# Side-chain changes in a nanobody against a DUF1488 protein

The starting design is a 126-residue nanobody, modelled with CDR2 and CDR3 resting against a DUF1488 domain-containing protein from Paraburkholderia sp. PGU19. All structures and binding outcomes here are computed predictions, not measurements.

Target: MAASNELRIMRRGGDLFFNHVYDDTILMIQVTHECLADVFGSEGAPDQDVKTLQANLSAIVKVATEKALRGEASPIRVTVADF

Starting nanobody: QVQLVESGGGSVQAGGSLRLSCAASGNTISNYNFGWFRQAPGKEREGVAALITMMEEAYYADSVKGRFTVSLDNAKNTVYLQMNSLKPEDTALYYCAAVNPRRPSISLKTSTFDYWGQGTQVTVSA

The predicted pose of the binder on its target:
């Protein structure tokens, strides 16, 4: 299964959503606004949250993939508690 | 619960195009993720494309990437598969499938989908 060339990020309710392909499975990942601010240092503006997510993508994906492997429902929520 | 009916299949020569439709009833397409599958005679059913409807983001099998495009029309409650540059190898019965987006994962595997149409035949002659 081929992924898109660019990461599409959607903002809803202050949180950011994106899809990630792992082992031919599509995972929808939700990163909370609070996680971006408190864990990764985002200043909170929408464009800063997107930049912060992109800059920390591998850490976010690692947590989300581990949660998916444990059977968590979609969307996979990545929160402050995960760090 | 959603019912799915495929249409738009037919016979074309290699290099041709077809657009398949998957009409949904009983619920809105916004409440589901979708997949397109196909089964050629003597082969297992294989995934062609998956659509995450909330983000309108589609994923394709390598064999069709660049040639097939998934889209949707909320007003018609219909999901489409535009098939361009068709090859004889694309000959198959094509199925539309749907699943509740809360399921843990979605992939190009039949097991990740719960609702199925009865299929529409596509035949591509050399």
């Amino acid at each position: 299964m081929a992924a898109s060339n660019e990461l599409r990020i959607m903002r809803r309710g202050g949180d950011l959503f994106f899809n990630h392909v792992y082992d031919d499975t599509i995972l929808m990942i939700q990163v909370t606004h609070e996680c971006l601010a408190d864990v990764f240092g985002s200043e909170g503006a929408p464009d800063q949250d997107v930049k912060t997510l992109q800059a920390n993508l591998s850490a976010i994906v690692k947590v989300a993939t581990e949660k998916a492997l444990r059977g968590e429902a979609s969307p996979i929520r990545v929160t402050v508690a995960d760090f | 619960q959603v019912q799915l009916v495929e249409s738009g299949g037919g016979s074309v020569q290699a290099g041709g195009s077809l657009r398949l439709s998957c009409a949904a009833s009983g619920n809105t397409i916004s409440n589901y993720n979708f997949g397109w599958f196909r089964q050629a005679p003597g082969k297992e059913r294989e995934g062609v494309a998956a659509l995450i409807t909330m983000m309108e983001e589609a994923y394709y099998a390598d064999s069709v990437k660049g040639r097939f495009t998934v889209s949707l029309d909320n007003a018609k409650n219909t999901v489409y598969l535009q098939m361009n540059s068709l090859k004889p190898e694309d000959t198959a019965l094509y199925y539309c499938a749907a699943v509740n987006p809360r399921r843990p994962s979605i992939s190009l595997k039949t097991s990740t989908f719960d609702y199925w149409g009865q299929g529409t035949q596509v035949t591509v002659s050399a």

Numbering is sequential along each chain, not by an antibody scheme. In CDR2, I52, M54, M55 and Y59 cover a largely hydrophobic strand surface that includes the target's M10, F17, V21, I26 and M28, while E57 hydrogen-bonds to the target's N19. In CDR3, I106 pairs its backbone with the target's I26, and L108 reaches the target's N-terminus.

Each candidate is compared with the working design, the best so far. Changes are always in the nanobody.

## M55I

M55 lies against the target's R8, M10, F17 and M28, and its backbone hydrogen-bonds to R8. With isoleucine, the candidate ranks far worse and has no reliable placement on the target. Isoleucine is still hydrophobic, but it branches at the β-carbon, which may crowd the backbone here.

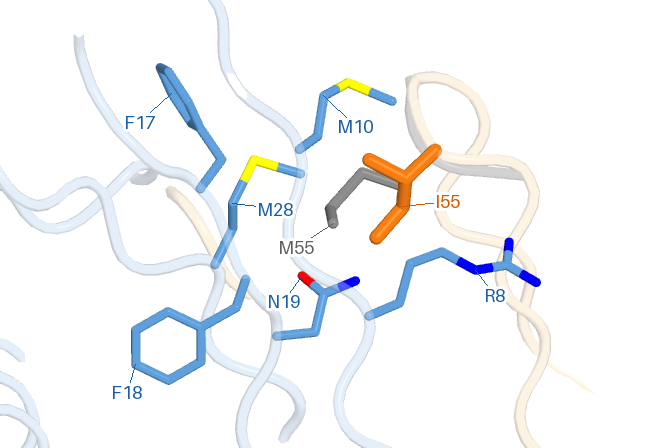
M55I overlaid on the earlier pose near R8, M10, F17 and M28, with the old side chain gray, the new one orange and target residues blue. Dashes in these pictures mark polar contacts in a single prediction; some don't hold up in repeat predictions, and the text doesn't count them.

## L108N

L108 in CDR3 rests on the target's M1. Asparagine is computed to be unfavorable, and the binding mode becomes uncertain. A polar amide is probably a poor substitute for leucine's nonpolar surface.

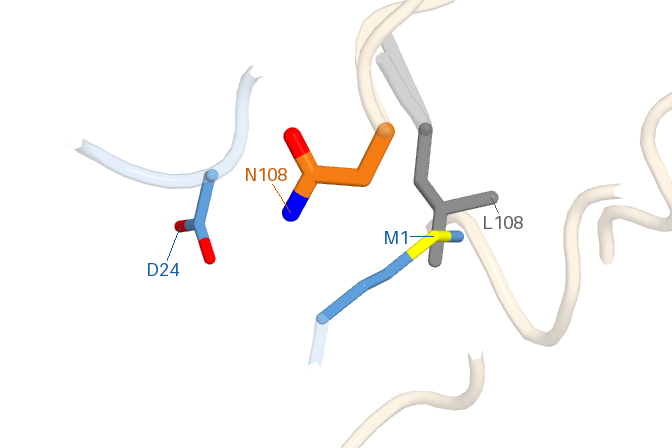
L108N beside the target's M1 and D24.

## R103K

R103 in CDR3 only grazes the target's S74. Lysine ranks about the same and is not kept. It grazes S74 too, suggesting that either long, positive side chain will do.

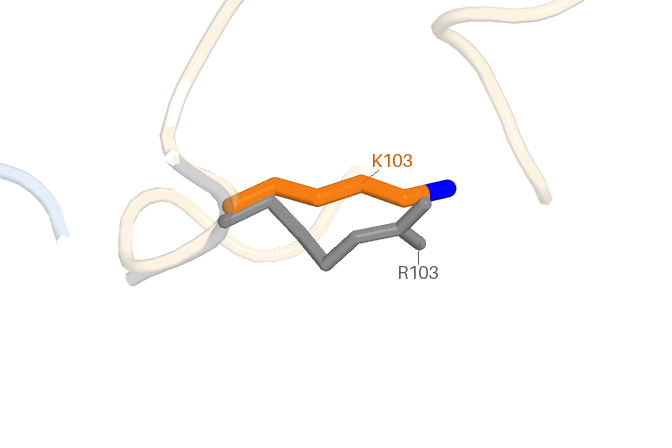
L­ocal view of R103K, with no target residue near enough to draw.

## M55L

Leucine now replaces the methionine that touches the target's R8, M10, F17 and M28. This candidate ranks better and becomes the working design. L55 keeps the backbone bond to R8 and contact with R8 and M10, but leaves F17 and M28; the nanobody's Y59 also loses the target's M1 and A3. Lost contacts cannot explain a gain. Leucine may simply fit well, being less flexible than methionine and free of isoleucine's β-branch.

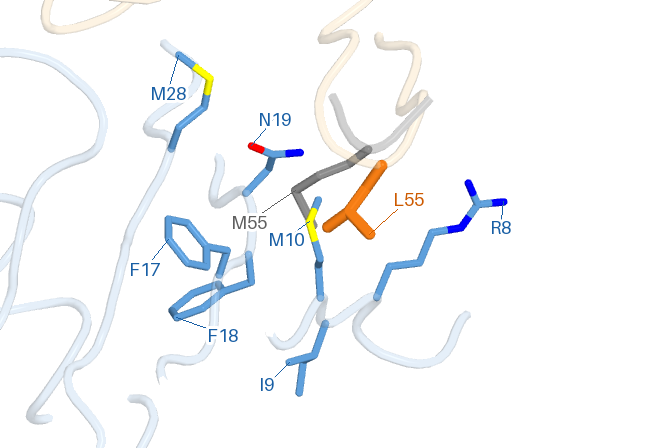
M55L among the target's R8, M10, F17 and M28.

## S105G

S105 in CDR3 now just brushes the target's T25, I26 and L27. Glycine leaves the ranking essentially level, so serine stays. The same light contacts persist, and the hydroxyl appears to contribute little.

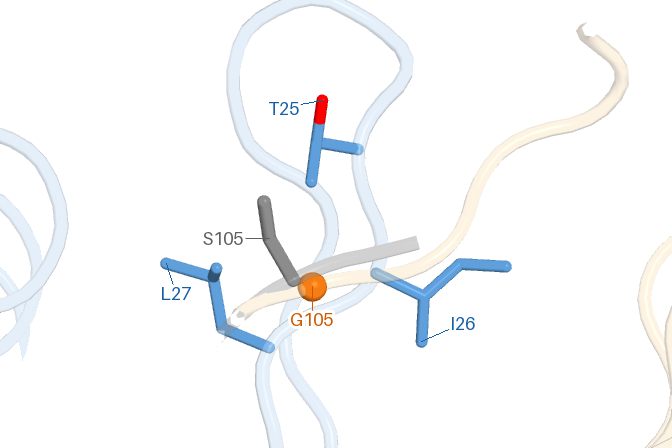
S105G next to the target's T25, I26 and L27.

## F34M

F34, by CDR1, has no consistent contact with the target. Methionine is computed to be strongly unfavorable, with no dependable pose. This position usually faces a nanobody's core, so the ring may support the loops from beneath.

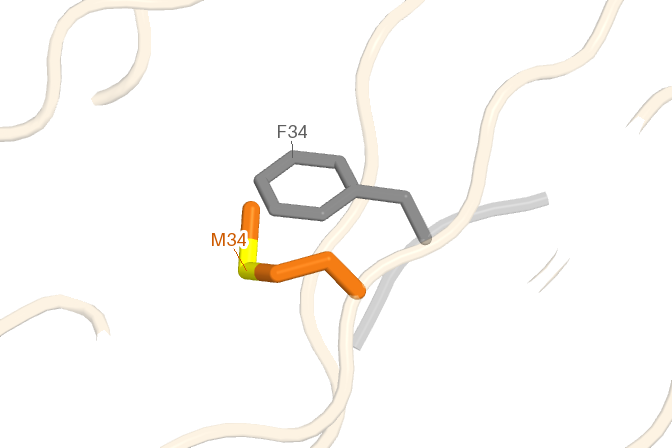
F34M, with no target residue within drawing range.

## R102T

R102 in CDR3 makes a main-chain hydrogen bond with the backbone of the target's S74. The threonine candidate ranks far worse and cannot be placed with confidence. Threonine could in principle make that bond too, so arginine's length or charge, or its effect on loop shape, probably matters.

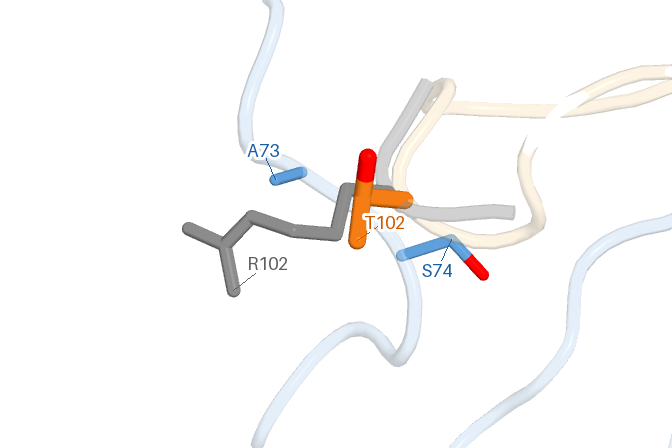
R102T beside the target's A73 and S74.

## L55V

L55 touches the target's R8 and M10, with its backbone bonded to R8. Valine ranks far worse, leaving the pose unresolved. It shares isoleucine's β-branch, which strengthens the inference that this site needs a side chain that is slim at its base and reaches outward.

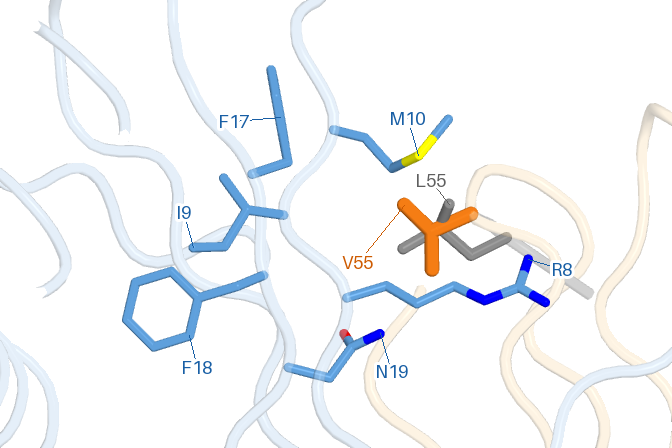
L55V near the target's R8, M10 and F17.

## S105Y

Here tyrosine replaces the serine that skims the target's T25, I26 and L27. The change is computed to be highly unfavorable, and no convincing complex emerges. Since glycine is tolerated, the likely problem is too little room for a ring.

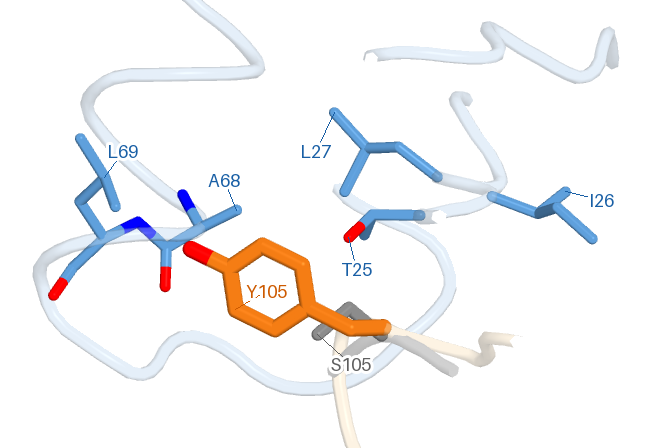
S105Y with the target's T25, I26, L27, A68 and L69.

## E57G, R102L and L108R

E57 touches the target's R8 and N19 and hydrogen-bonds to N19. R102 pairs with the target's S74 backbone, and L108 now only grazes the target's D24. Changed together, they rank far worse, with no trustworthy pose. Glycine removes a hydrogen-bonding side chain and the other changes move a positive charge along CDR3, but their effects cannot be separated.

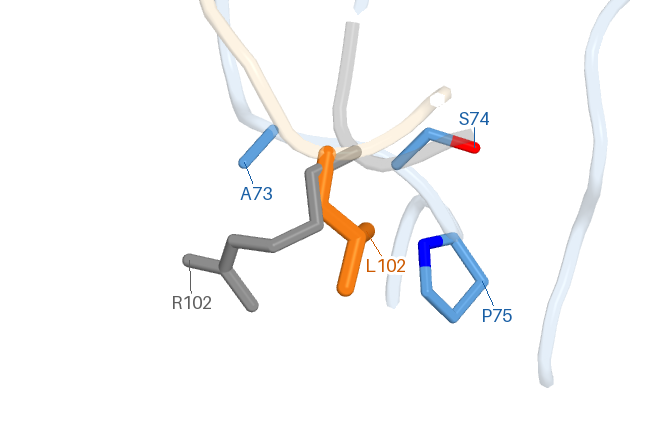
R102L overlaid on the earlier pose beside the target's A73, S74 and P75.

## I106T

I106 both pairs with the backbone of the target's I26 and nestles against that residue. Threonine ranks worse. The backbone bond survives but the packing goes, suggesting that the smaller, more polar side chain covers I26 less well.

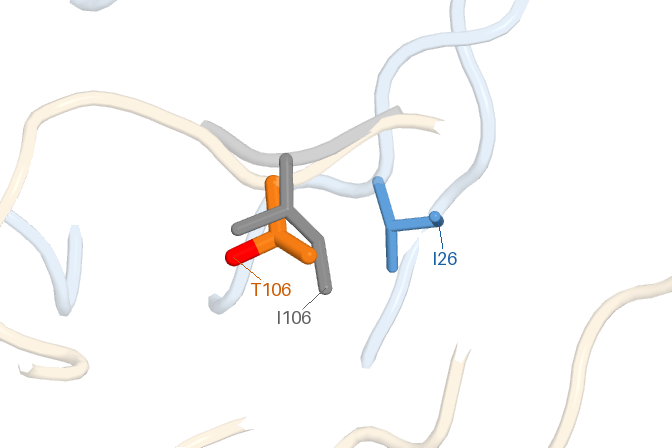
I106T next to the target's I26.

## I29V, S105G and T112S

I29 in CDR1 and T112 in CDR3 make no lasting target contact, while S105 brushes the target's T25, I26 and L27. The combination is computed to be favorable, and all three changes carry forward. Contacts at these positions are unchanged, but the nanobody's Y59 and K65 regain the target's M1 and A2, respectively. The smaller side chains may let the loops settle differently. S105G alone is neutral, and no single change can be credited.

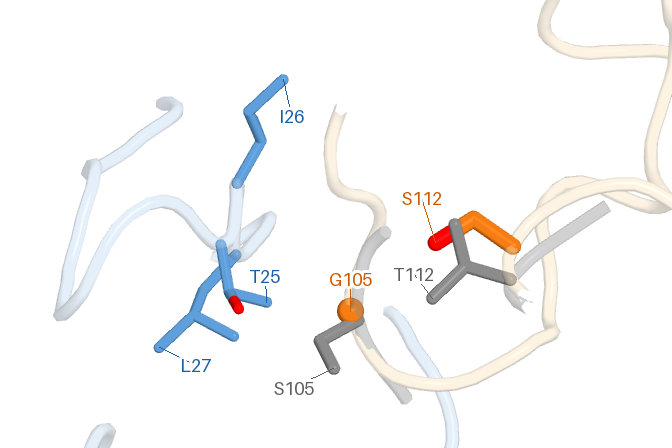
S105G and T112S, shown with the target's T25, I26 and L27.

## R102V

Valine replaces the arginine whose backbone pairs with the target's S74. The candidate ranks worse. V102 only skims the target's A73 and S74, and the nanobody's R103 takes over the backbone pairing. As with threonine, a short, branched residue seems unable to hold the loop as arginine does.

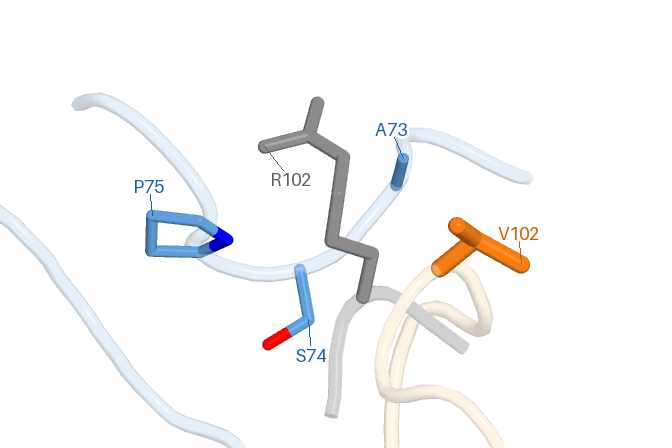
R102V near the target's A73, S74 and P75.

## L108V

In the working design, L108 again lies against the target's M1. Valine is computed to be unfavorable. It still touches M1, but contacts shift elsewhere: I52 loses the target's N19, and E56 and P101 lose backbone bonds to the target's R8 and S74. R103 gains a bond to S74, and P104 meets the target's G71. Given the asparagine result, leucine's size and nonpolar character may both help seat the nanobody.

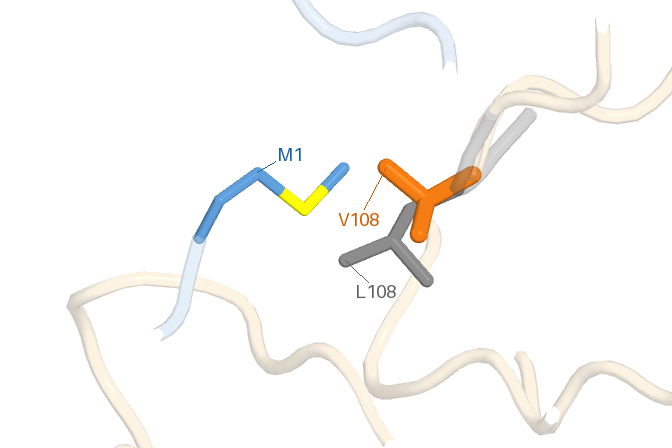
L108V against the target's M1.

## A58S

A58 in CDR2 makes only glancing contact with the target's A2. Serine ranks better and joins the working design. S58 has no persistent target contact, but I52 moves from the target's N19 to M28, and M54 trades the target's M10 for F18 and gains a backbone bond to N19. P101 loses its bond to the target's S74. The benefit is probably indirect, through a reseating of CDR2 on the strands.

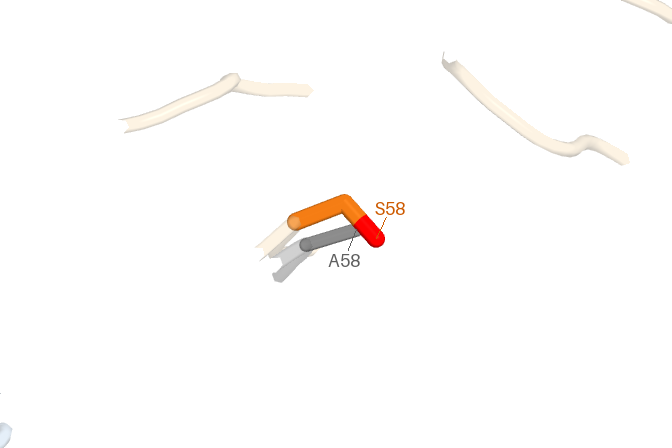
A58S, with no target residue close enough to show.

## Y59H

Y59 in CDR2 covers the target's V21 and I26. With histidine, the ranking is far worse. H59 keeps I26 but loses V21, while the nanobody's E57 adds contact with the target's N19. The smaller, more polar ring apparently cannot span this hydrophobic patch.

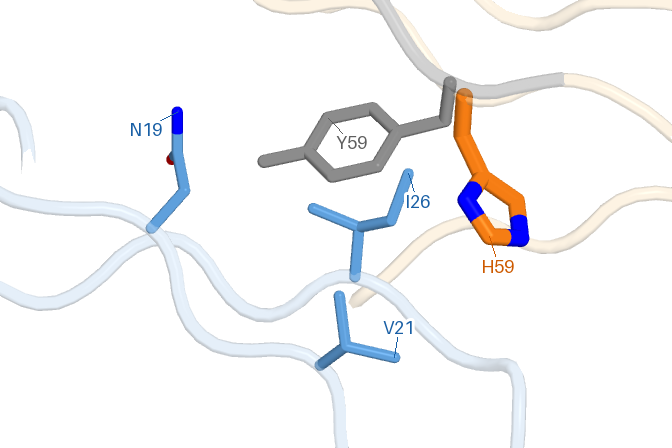
Y59H near the target's N19, V21 and I26.

## E57Q, Y59G and P104A

E57 touches the target's R8 and hydrogen-bonds to its N19, Y59 covers its V21 and I26, and P104 sits against its G71 and E72. The set is computed to be strongly unfavorable, and the pose is left undefined. Losing tyrosine's ring is a plausible cause given Y59H, but removing the charge beside R8 or proline's rigidity could also contribute.

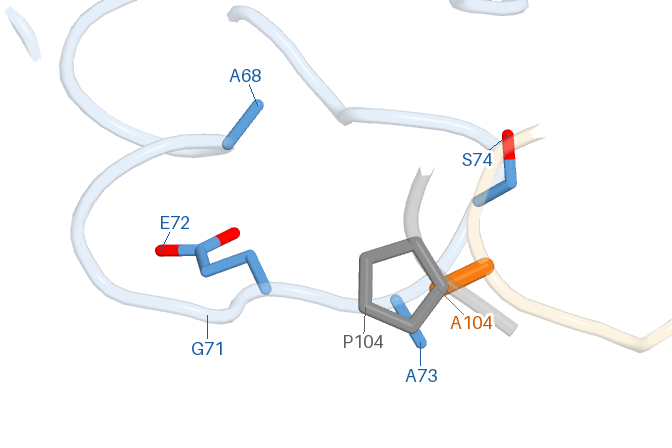
P104A beside the target's A68, G71, E72, A73 and S74.

## I106W

I106's listed role has narrowed in the working design to its backbone pairing with the target's I26. Tryptophan ranks far worse. It keeps that bond and adds packing against I26. Elsewhere, I52 shifts from the target's M28 back to N19, M54 regains the target's M10, and P101 replaces R103 in bonding to the target's S74. The bulky ring may displace the nanobody, partly undoing the arrangement seen after A58S.

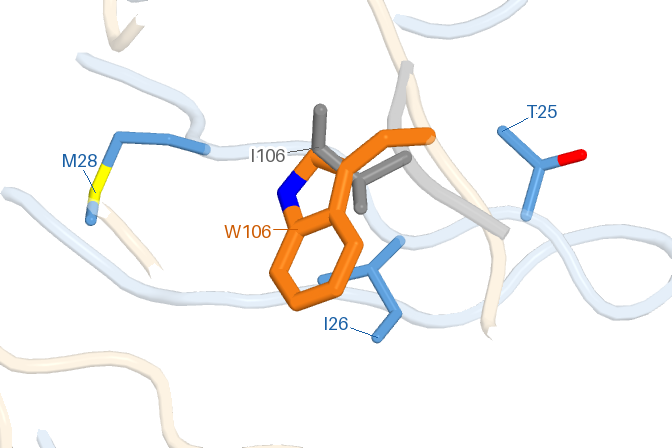
I106W among the target's T25, I26 and M28.

## The final design

The best design carries I29V, M55L, A58S, S105G and T112S. It ranks far better than the start, although its predicted interface is only moderately confident.

Final nanobody: QVQLVESGGGSVQAGGSLRLSCAASGNTVSNYNFGWFRQAPGKEREGVAALITMLEESYYADSVKGRFTVSLDNAKNTVYLQMNSLKPEDTALYYCAAVNPRRPGISLKTSSFDYWGQGTQVTVSA

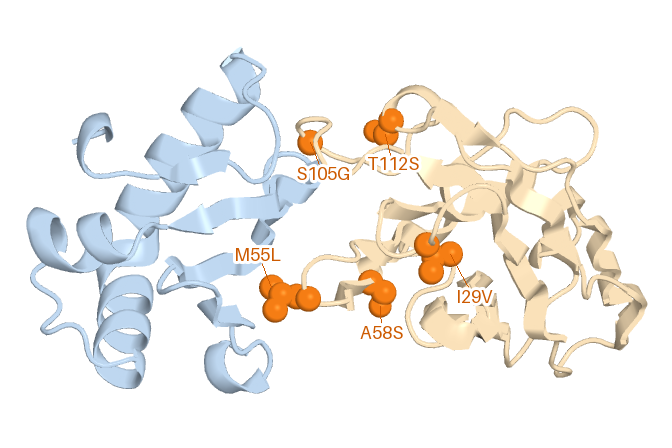
The final complex, with the target pale blue, the nanobody pale orange and the changed side chains as orange spheres.

## What this target wants

The predictions favor a hydrophobic CDR2 over the target's strands: I52 on I26 and M28, M54 on F17, F18 and M28, and L55 on M10 and F18. Position 55 does best with leucine and accepts methionine, while position 59 favors tyrosine across V21 and I26. The backbone of L55 bonds to the target's R8, and M54 and E57 bond to its N19, though E57 is never changed alone.

CDR3 holds on largely through its backbone, with R102 and R103 bonded to the target's S74 and I106 to its I26, while P104 rests on its G71 and E72. Side chains still count: the models prefer arginine at 102, glycine or serine at 105, isoleucine at 106 and leucine at 108.

The predictions disfavor β-branched residues at 55 and 102, large rings at 105 and 106, smaller or more polar replacements at 59, 106 and 108, and methionine in place of F34. Small changes just outside the interface can help, whereas an added contact does not guarantee a better ranking.